Target, a dynein light chain from a flowering plant: MQKENVEESIISKQHDGHIHGRSSTEEVMELAAMAIKLNLRLRSSDMPPNMQRHALRFTRSFLDSSPKTTTPPNPSHLARALKKEFDSLYGQAWHCVVGKSFGSFVTHSPGGFIYFSIDSLSVLLFKTQVQLLIEPKLP

Starting design, a 66-residue minibinder: ETVDLYIGGRKITVESPKSDDDDNATILEVKEEEDEDSKLTTKIRLYRDEDGTIVIEVLSVRLIIR

Predicted complex (target, then binder):
Amino acid sequence: MQKENVEESIISKQHDGHIHGRSSTEEVMELAAMAIKLNLRLRSSDMPPNMQRHALRFTRSFLDSSPKTTTPPNPSHLARALKKEFDSLYGQAWHCVVGKSFGSFVTHSPGGFIYFSIDSLSVLLFKTQVQLLIEPKLP
Amino acid sequence: ETVDLYIGGRKITVESPKSDDDDNATILEVKEEEDEDSKLTTKIRLYRDEDGTIVIEVLSVRLIIR
């Protein structure tokens, strides 16, 4: 018959009364709630939830950091900042494209894709492989 | 109708195709100095596919260390 021992083990863990395990539904709801709180719309992703949260928080923080007495941050600066942050934390190479209302298709590394919008801007952040080249400079 | 994209510190304007014959491909090179001993060079091809969707194709990403 089926694997009754595995099912009993699962039931026992639940009856220990401390299974606050997160489902993928709970993770999706937490990301949606965060996006709403940050006034962002998460459109599509293939990315671990902790990385998705960082992309959203970083973007909001970046946009909030220079509004008061100067020109607002332009989209070019956001695209560059988000790429550099992700390269630093998660390894090269990330690419960030910012624009108004664009639909796109990209080829990306698994787990390295997020697409979201803020106001009229869409933000696409994705990862690809990098080729390392060592050029000796000999006199 | 046009779409402005910002990538690598540059603004790229992509026009909407008006027919299936309006197939524009743009090649970008984005060069970033990581420090005095290394440069990151990214080649990107932007075009519209048969359905009119913007395709962003990273042709190469080269990290050159001296």

The site centered on the target's strand segments H95 to V98, G103 to V106 and Q131 to L133, with a helix from P75 to D87 alongside. The binder's first and fifth strands met these segments through backbone hydrogen bonds, as in a β-sheet, and through side-chain contacts. All structures and binding effects described here were computed, and however plausible, none was measured.

The first trial, D4S, was predicted to diminish binding. Aspartate and serine alike only grazed the target's V98, G99 and K100, so local contacts explained little. Farther off, binder E32 left target K83, and binder I54 lost its backbone bond to target F105.

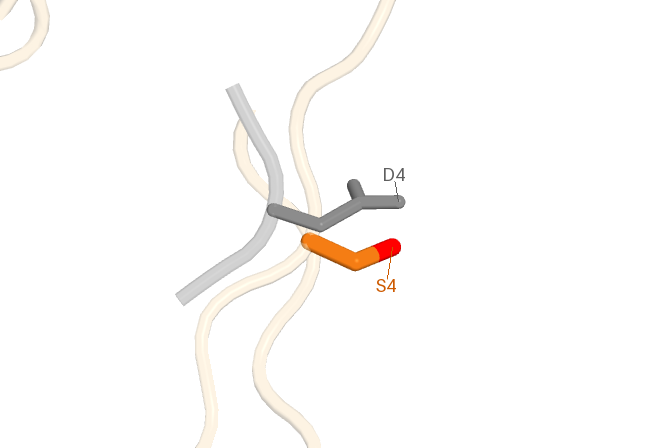
D4S, with no target residue near enough to draw; close-ups show the old side chain in gray, the new in orange and target residues in blue. Throughout, dashed lines are the polar contacts of just the one model drawn; the text follows the consensus of the predictions, so the two can differ.

With V61L and L63F together, predicted affinity fell sharply. In the fifth strand, V61 had rested against the target's H95 and V130, and L63 against its Q92 and L132. Both replacements were larger and may have crowded the paired strands, but no reliable pose emerged to show this.

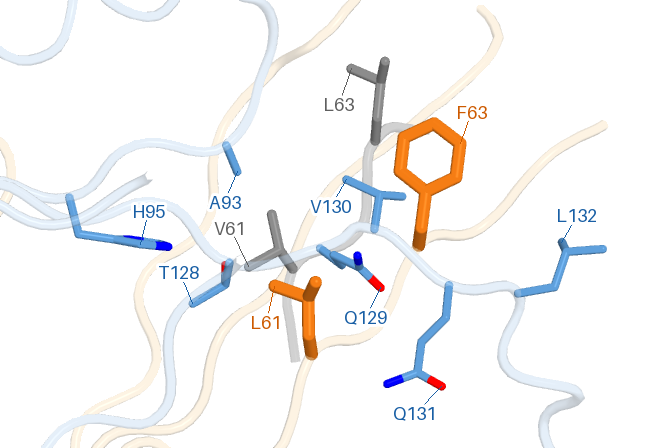
V61L and L63F near target H95, V130 and L132.

The pair E32L and I56V made binding far less likely, by the model, and left the binder's placement uncertain. E32 had touched target K83, while I56 lay against target V97 and V106. Removing a charge near lysine or trimming a hydrophobic contact could each have been costly.

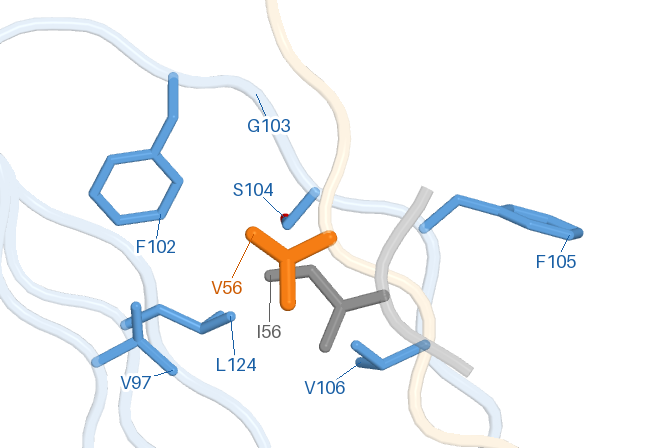
I56V beside target V97, F105 and V106.

L5E with L63E was computed to be highly unfavorable, with no dependable pose. The leucines had covered the target's V97 and F102, and its Q92 and L132, respectively. Glutamate is expensive to strip of water, so it probably suited these largely nonpolar patches poorly.

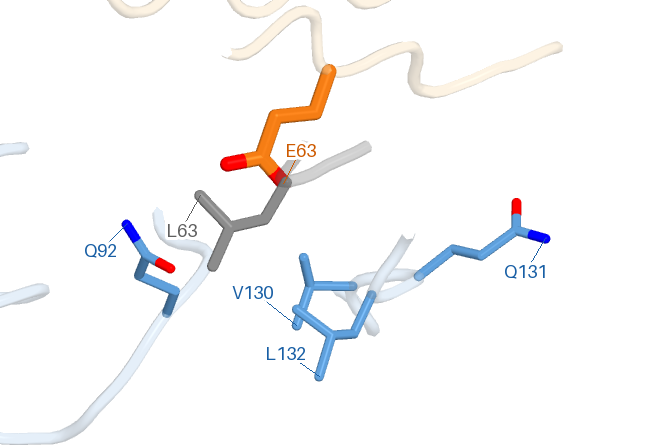
L63E, laid onto the earlier pose, near target Q92 and L132.

V58S alone was predicted to diminish binding greatly. The fifth-strand valine had nestled against target F126 and T128; with serine, the complex could not be modelled with confidence. A small hydroxyl side chain presumably lacked both the nonpolar surface and the strand preference of valine.

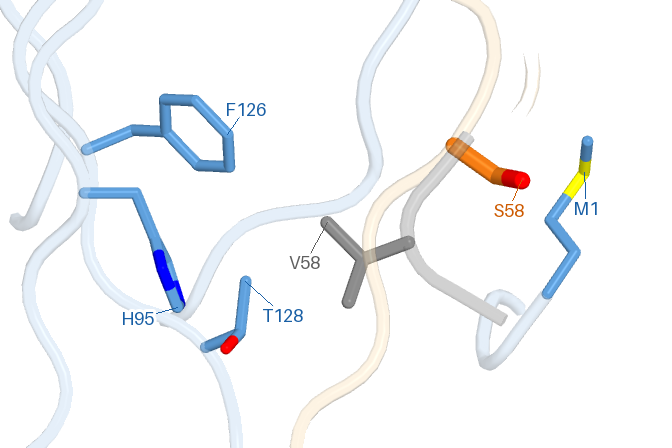
V58S near target F126 and T128.

Predicted affinity also dropped steeply for D4Y with I56Q, which yielded no trustworthy pose. Position 4 had been peripheral, whereas glutamine at 56 put a polar amide where isoleucine had met target V97 and V106. That seemed the likelier cause, though the bulky tyrosine could not be excluded.

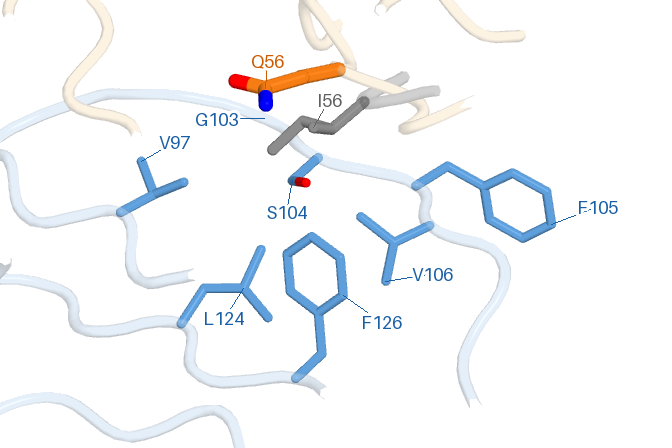
I56Q among target V97, V106 and F126.

L5A was computed to be very unfavorable, leaving no settled binding arrangement. The first-strand leucine had reached target V97 and F102. Alanine is also nonpolar but much shorter, which suggested that this position had to fill space as well as avoid charge.

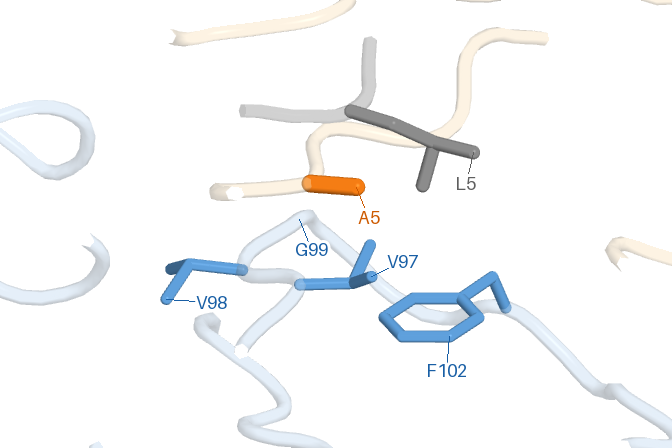
L5A, laid onto the earlier pose, near target V97 and F102.

A design with T42P and I65R was much less likely to bind, by the model, and had no clear pose. T42, in the fourth strand, had touched target H95; I65 had leaned on target L132 and paired its backbone with L133 and E135. Proline may have disrupted its strand, or arginine the hydrophobic contact.

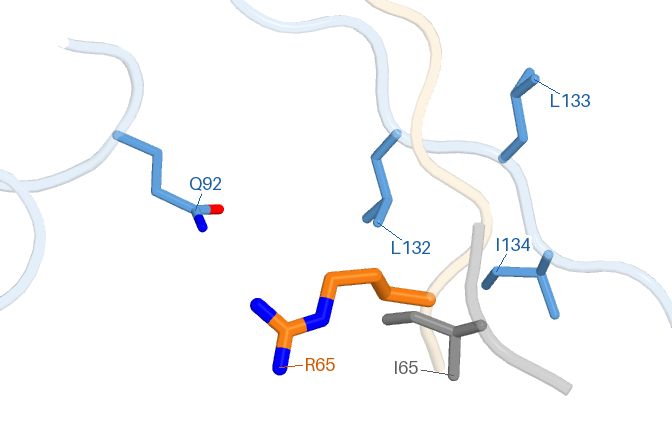
I65R, laid onto the earlier pose, near target L132 and L133.

Y6A lowered predicted affinity. Alanine kept tyrosine's contacts with target P75, S76 and V98, including the backbone bond to V98, while contacts elsewhere along the first and fifth strands were reshuffled. The ring probably covered the same neighbors more fully than a methyl group could.

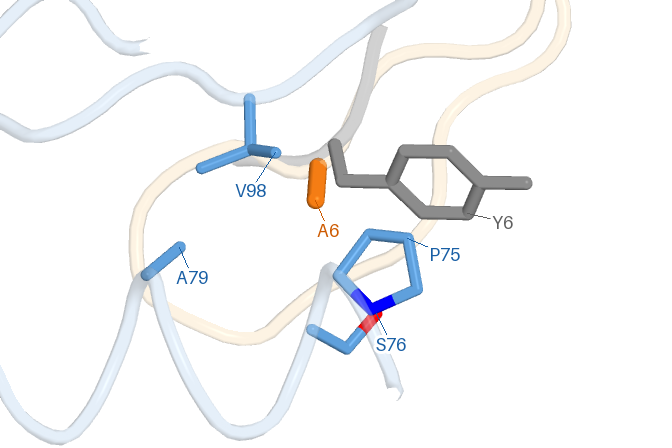
Y6A near target P75, S76 and V98.

Tried alone, V61L was predicted to diminish binding severely, again without a credible pose. Leucine adds just one carbon, but branches farther from the backbone, so the space by target H95 and V130 apparently suited valine's compact shape. This mutation could by itself account for the earlier result with L63F.

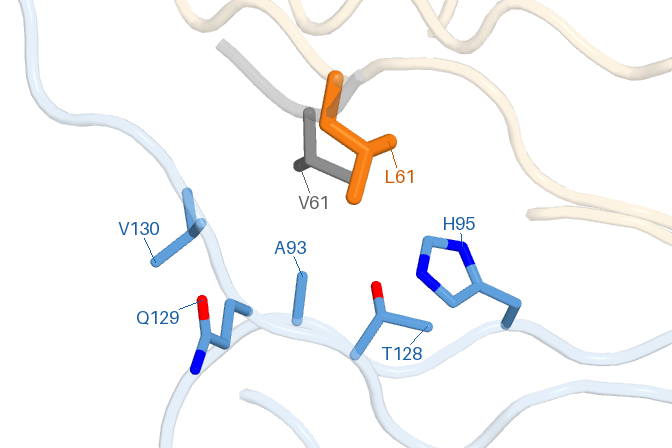
V61L, laid onto the earlier pose, near target H95 and V130.

I54Y with V55L was computed to be unfavorable. Position 54 kept its backbone bond to target G103 but lost that to F105, and position 55 shifted its contact from F105 to G103. Binder I56 and V58 also lost touch with target V106 and T128, respectively. Despite new contacts elsewhere, the larger side chains may have seated the fifth strand less well.

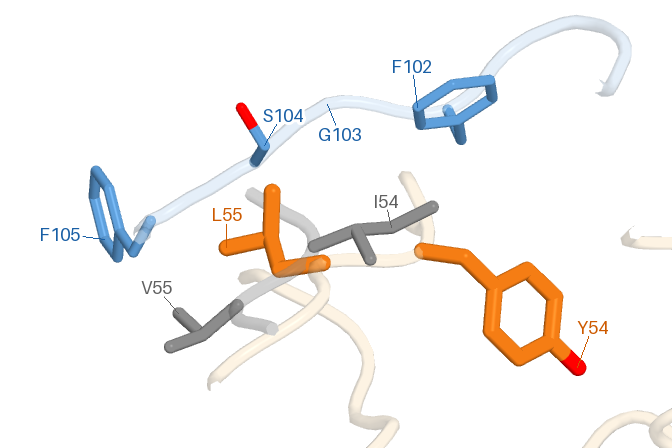
I54Y and V55L along target F102 to F105.

With I7F, predicted affinity rose. Isoleucine had touched only target V97, whereas phenylalanine spanned V97 and H95, and binder G8 gained a backbone bond to target C96. The broad ring plausibly filled spare room and secured the first strand, outweighing losses such as binder L5's contact with V97. This became the best design so far, and subsequent trials carried F7.

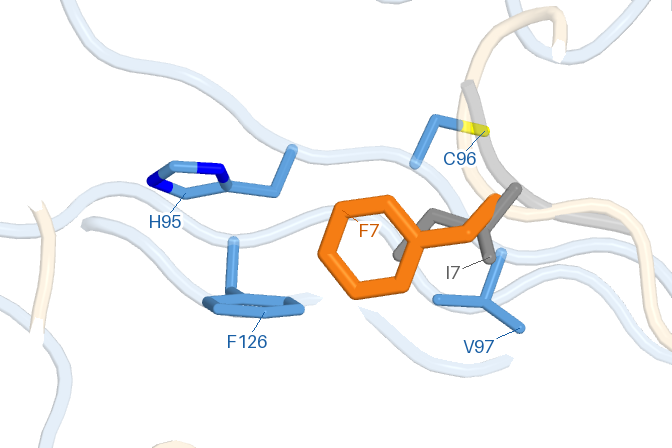
I7F near target H95, C96 and V97.

G8N, in the loop after that strand, was predicted to diminish binding. Asparagine retained the backbone bond to target C96, added another hydrogen bond to that backbone and touched target K83. However, binder E34 lost its salt bridge to K83, and some fifth-strand contacts disappeared. A side chain here may have displaced more than it contributed.

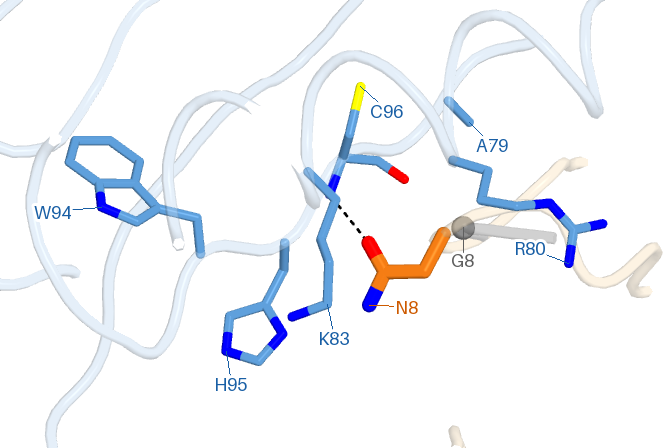
G8N near target K83 and C96.

L63K was computed to be strongly unfavorable. Leucine in the best design so far lay against target V130 and L132. Lysine kept L132 and the backbone bonds to Q131 and L133, and hydrogen-bonded to Q92, but gave up V130. The polar bond evidently failed to repay the lost hydrophobic fit.

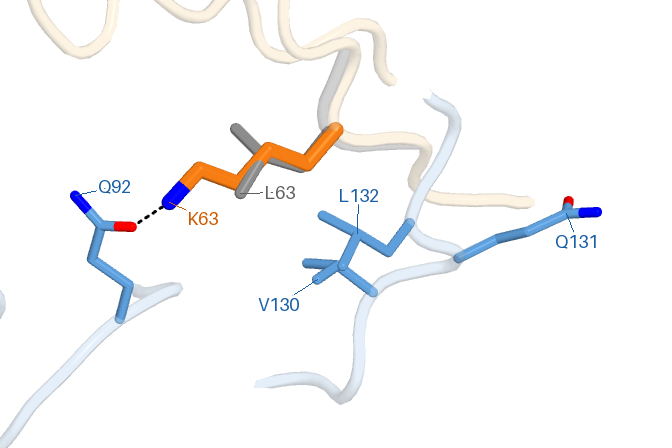
L63K near target Q92, V130 and L132.

Combining R62V with L63K likewise made predicted affinity fall a long way. Valine touched target L133 as arginine had, and lysine again traded V130 for Q92. Since L63K alone had been so costly, the trial showed little about R62V except that it offered no rescue.

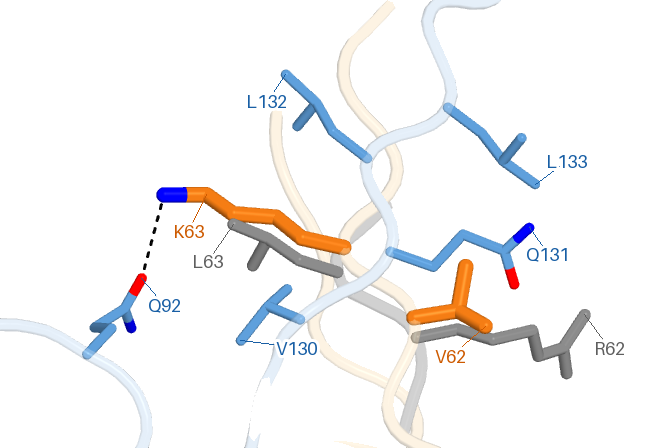
R62V and L63K beside target V130 to L133.

R66W left predicted affinity essentially unchanged, and was not kept. The terminal arginine had only skimmed target E135 and K137, while tryptophan settled against K137. A contact at a probably mobile chain end appeared to be worth little.

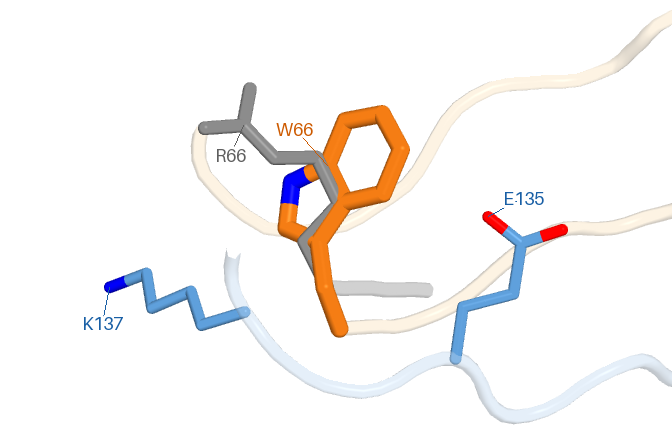
R66W near target E135 and K137.

L5F with L40M made binding less likely, by the model. Phenylalanine kept target F102 and added V97, but neighboring binder Y6 lost its side-chain contact with V98. In the fourth strand, methionine kept leucine's contact with target A93 but not with H95. Either change might have loosened the fit.

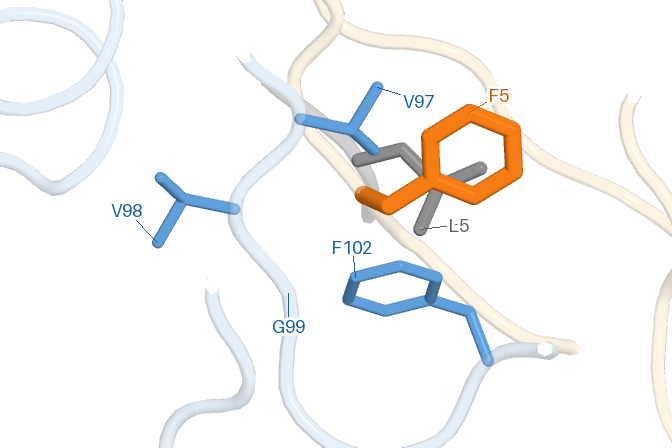
L5F near target V97 and F102.

For V55P with I56V, predicted affinity fell heavily. Position 55 lost its hold on target G103 and S104. Position 56 left V97 and F102, and exchanged its backbone bonds with G103 and F105 for bonding to V106. Proline, which lacks an amide hydrogen, may have distorted the strand pairing, although the shorter valine could have contributed.

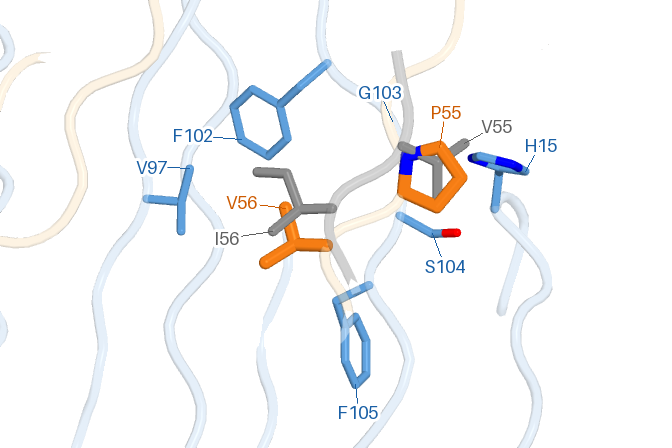
V55P and I56V beside target F102 to F105.

K39R with I54P was predicted to boost binding, and both were kept. Lysine in the fourth strand had made no lasting target contact, whereas arginine formed a salt bridge with target E135. Proline preserved the backbone bond to target G103, presumably through its carbonyl. The salt bridge offered a natural explanation, but proline might also have stiffened its strand, and neither mutation was tested alone.

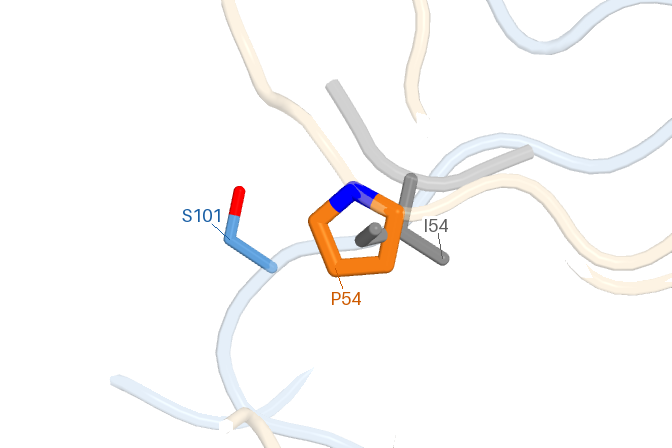
I54P near target S101.

The best design overall carried I7F, K39R and I54P. Its predicted affinity was far above that of the start, and its interface was modelled with confidence.

Final design: ETVDLYFGGRKITVESPKSDDDDNATILEVKEEEDEDSRLTTKIRLYRDEDGTPVIEVLSVRLIIR

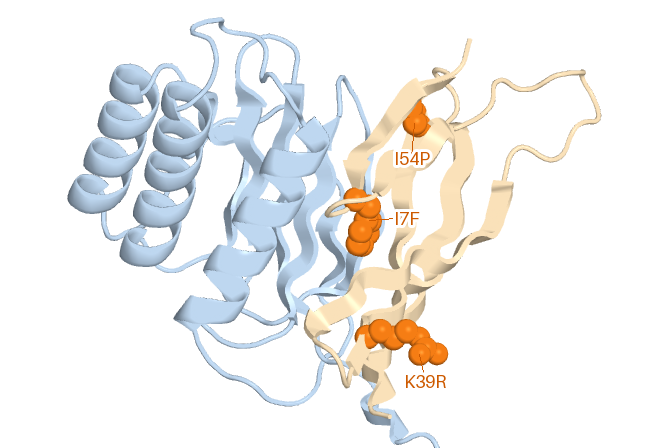
The final complex, with the target pale blue, the binder pale orange and side chains that differ from the start as orange spheres.

The predictions favored a binder that paired its backbone with the target's C96 and V98, G103 and F105, and Q131, L133 and E135, then covered the adjacent surface with well-sized hydrophobic side chains. On the binder's first strand, that meant leucine at 5 against target F102, tyrosine at 6 by P75 and S76, and phenylalanine at 7 across H95 and V97, followed by glycine at 8. On the fifth, it meant valine at 58 by target F126, compact valine at 61 by H95 and V130, and leucine at 63 by V130 and L132. Isoleucines at 56 and 65 also seemed worth keeping, though they were changed only in pairs. Charge appeared to belong at the margins, where binder E34 and R39 met target K83 and E135.

The predictions disfavored shrinking binder positions 5 or 6, placing polar or charged groups at 58 or 63, and enlarging 8 or 61. Proline was accommodated at 54 but accompanied large predicted losses at 42 and 55. An added hydrogen bond was a poor trade wherever it cost an existing hydrophobic contact.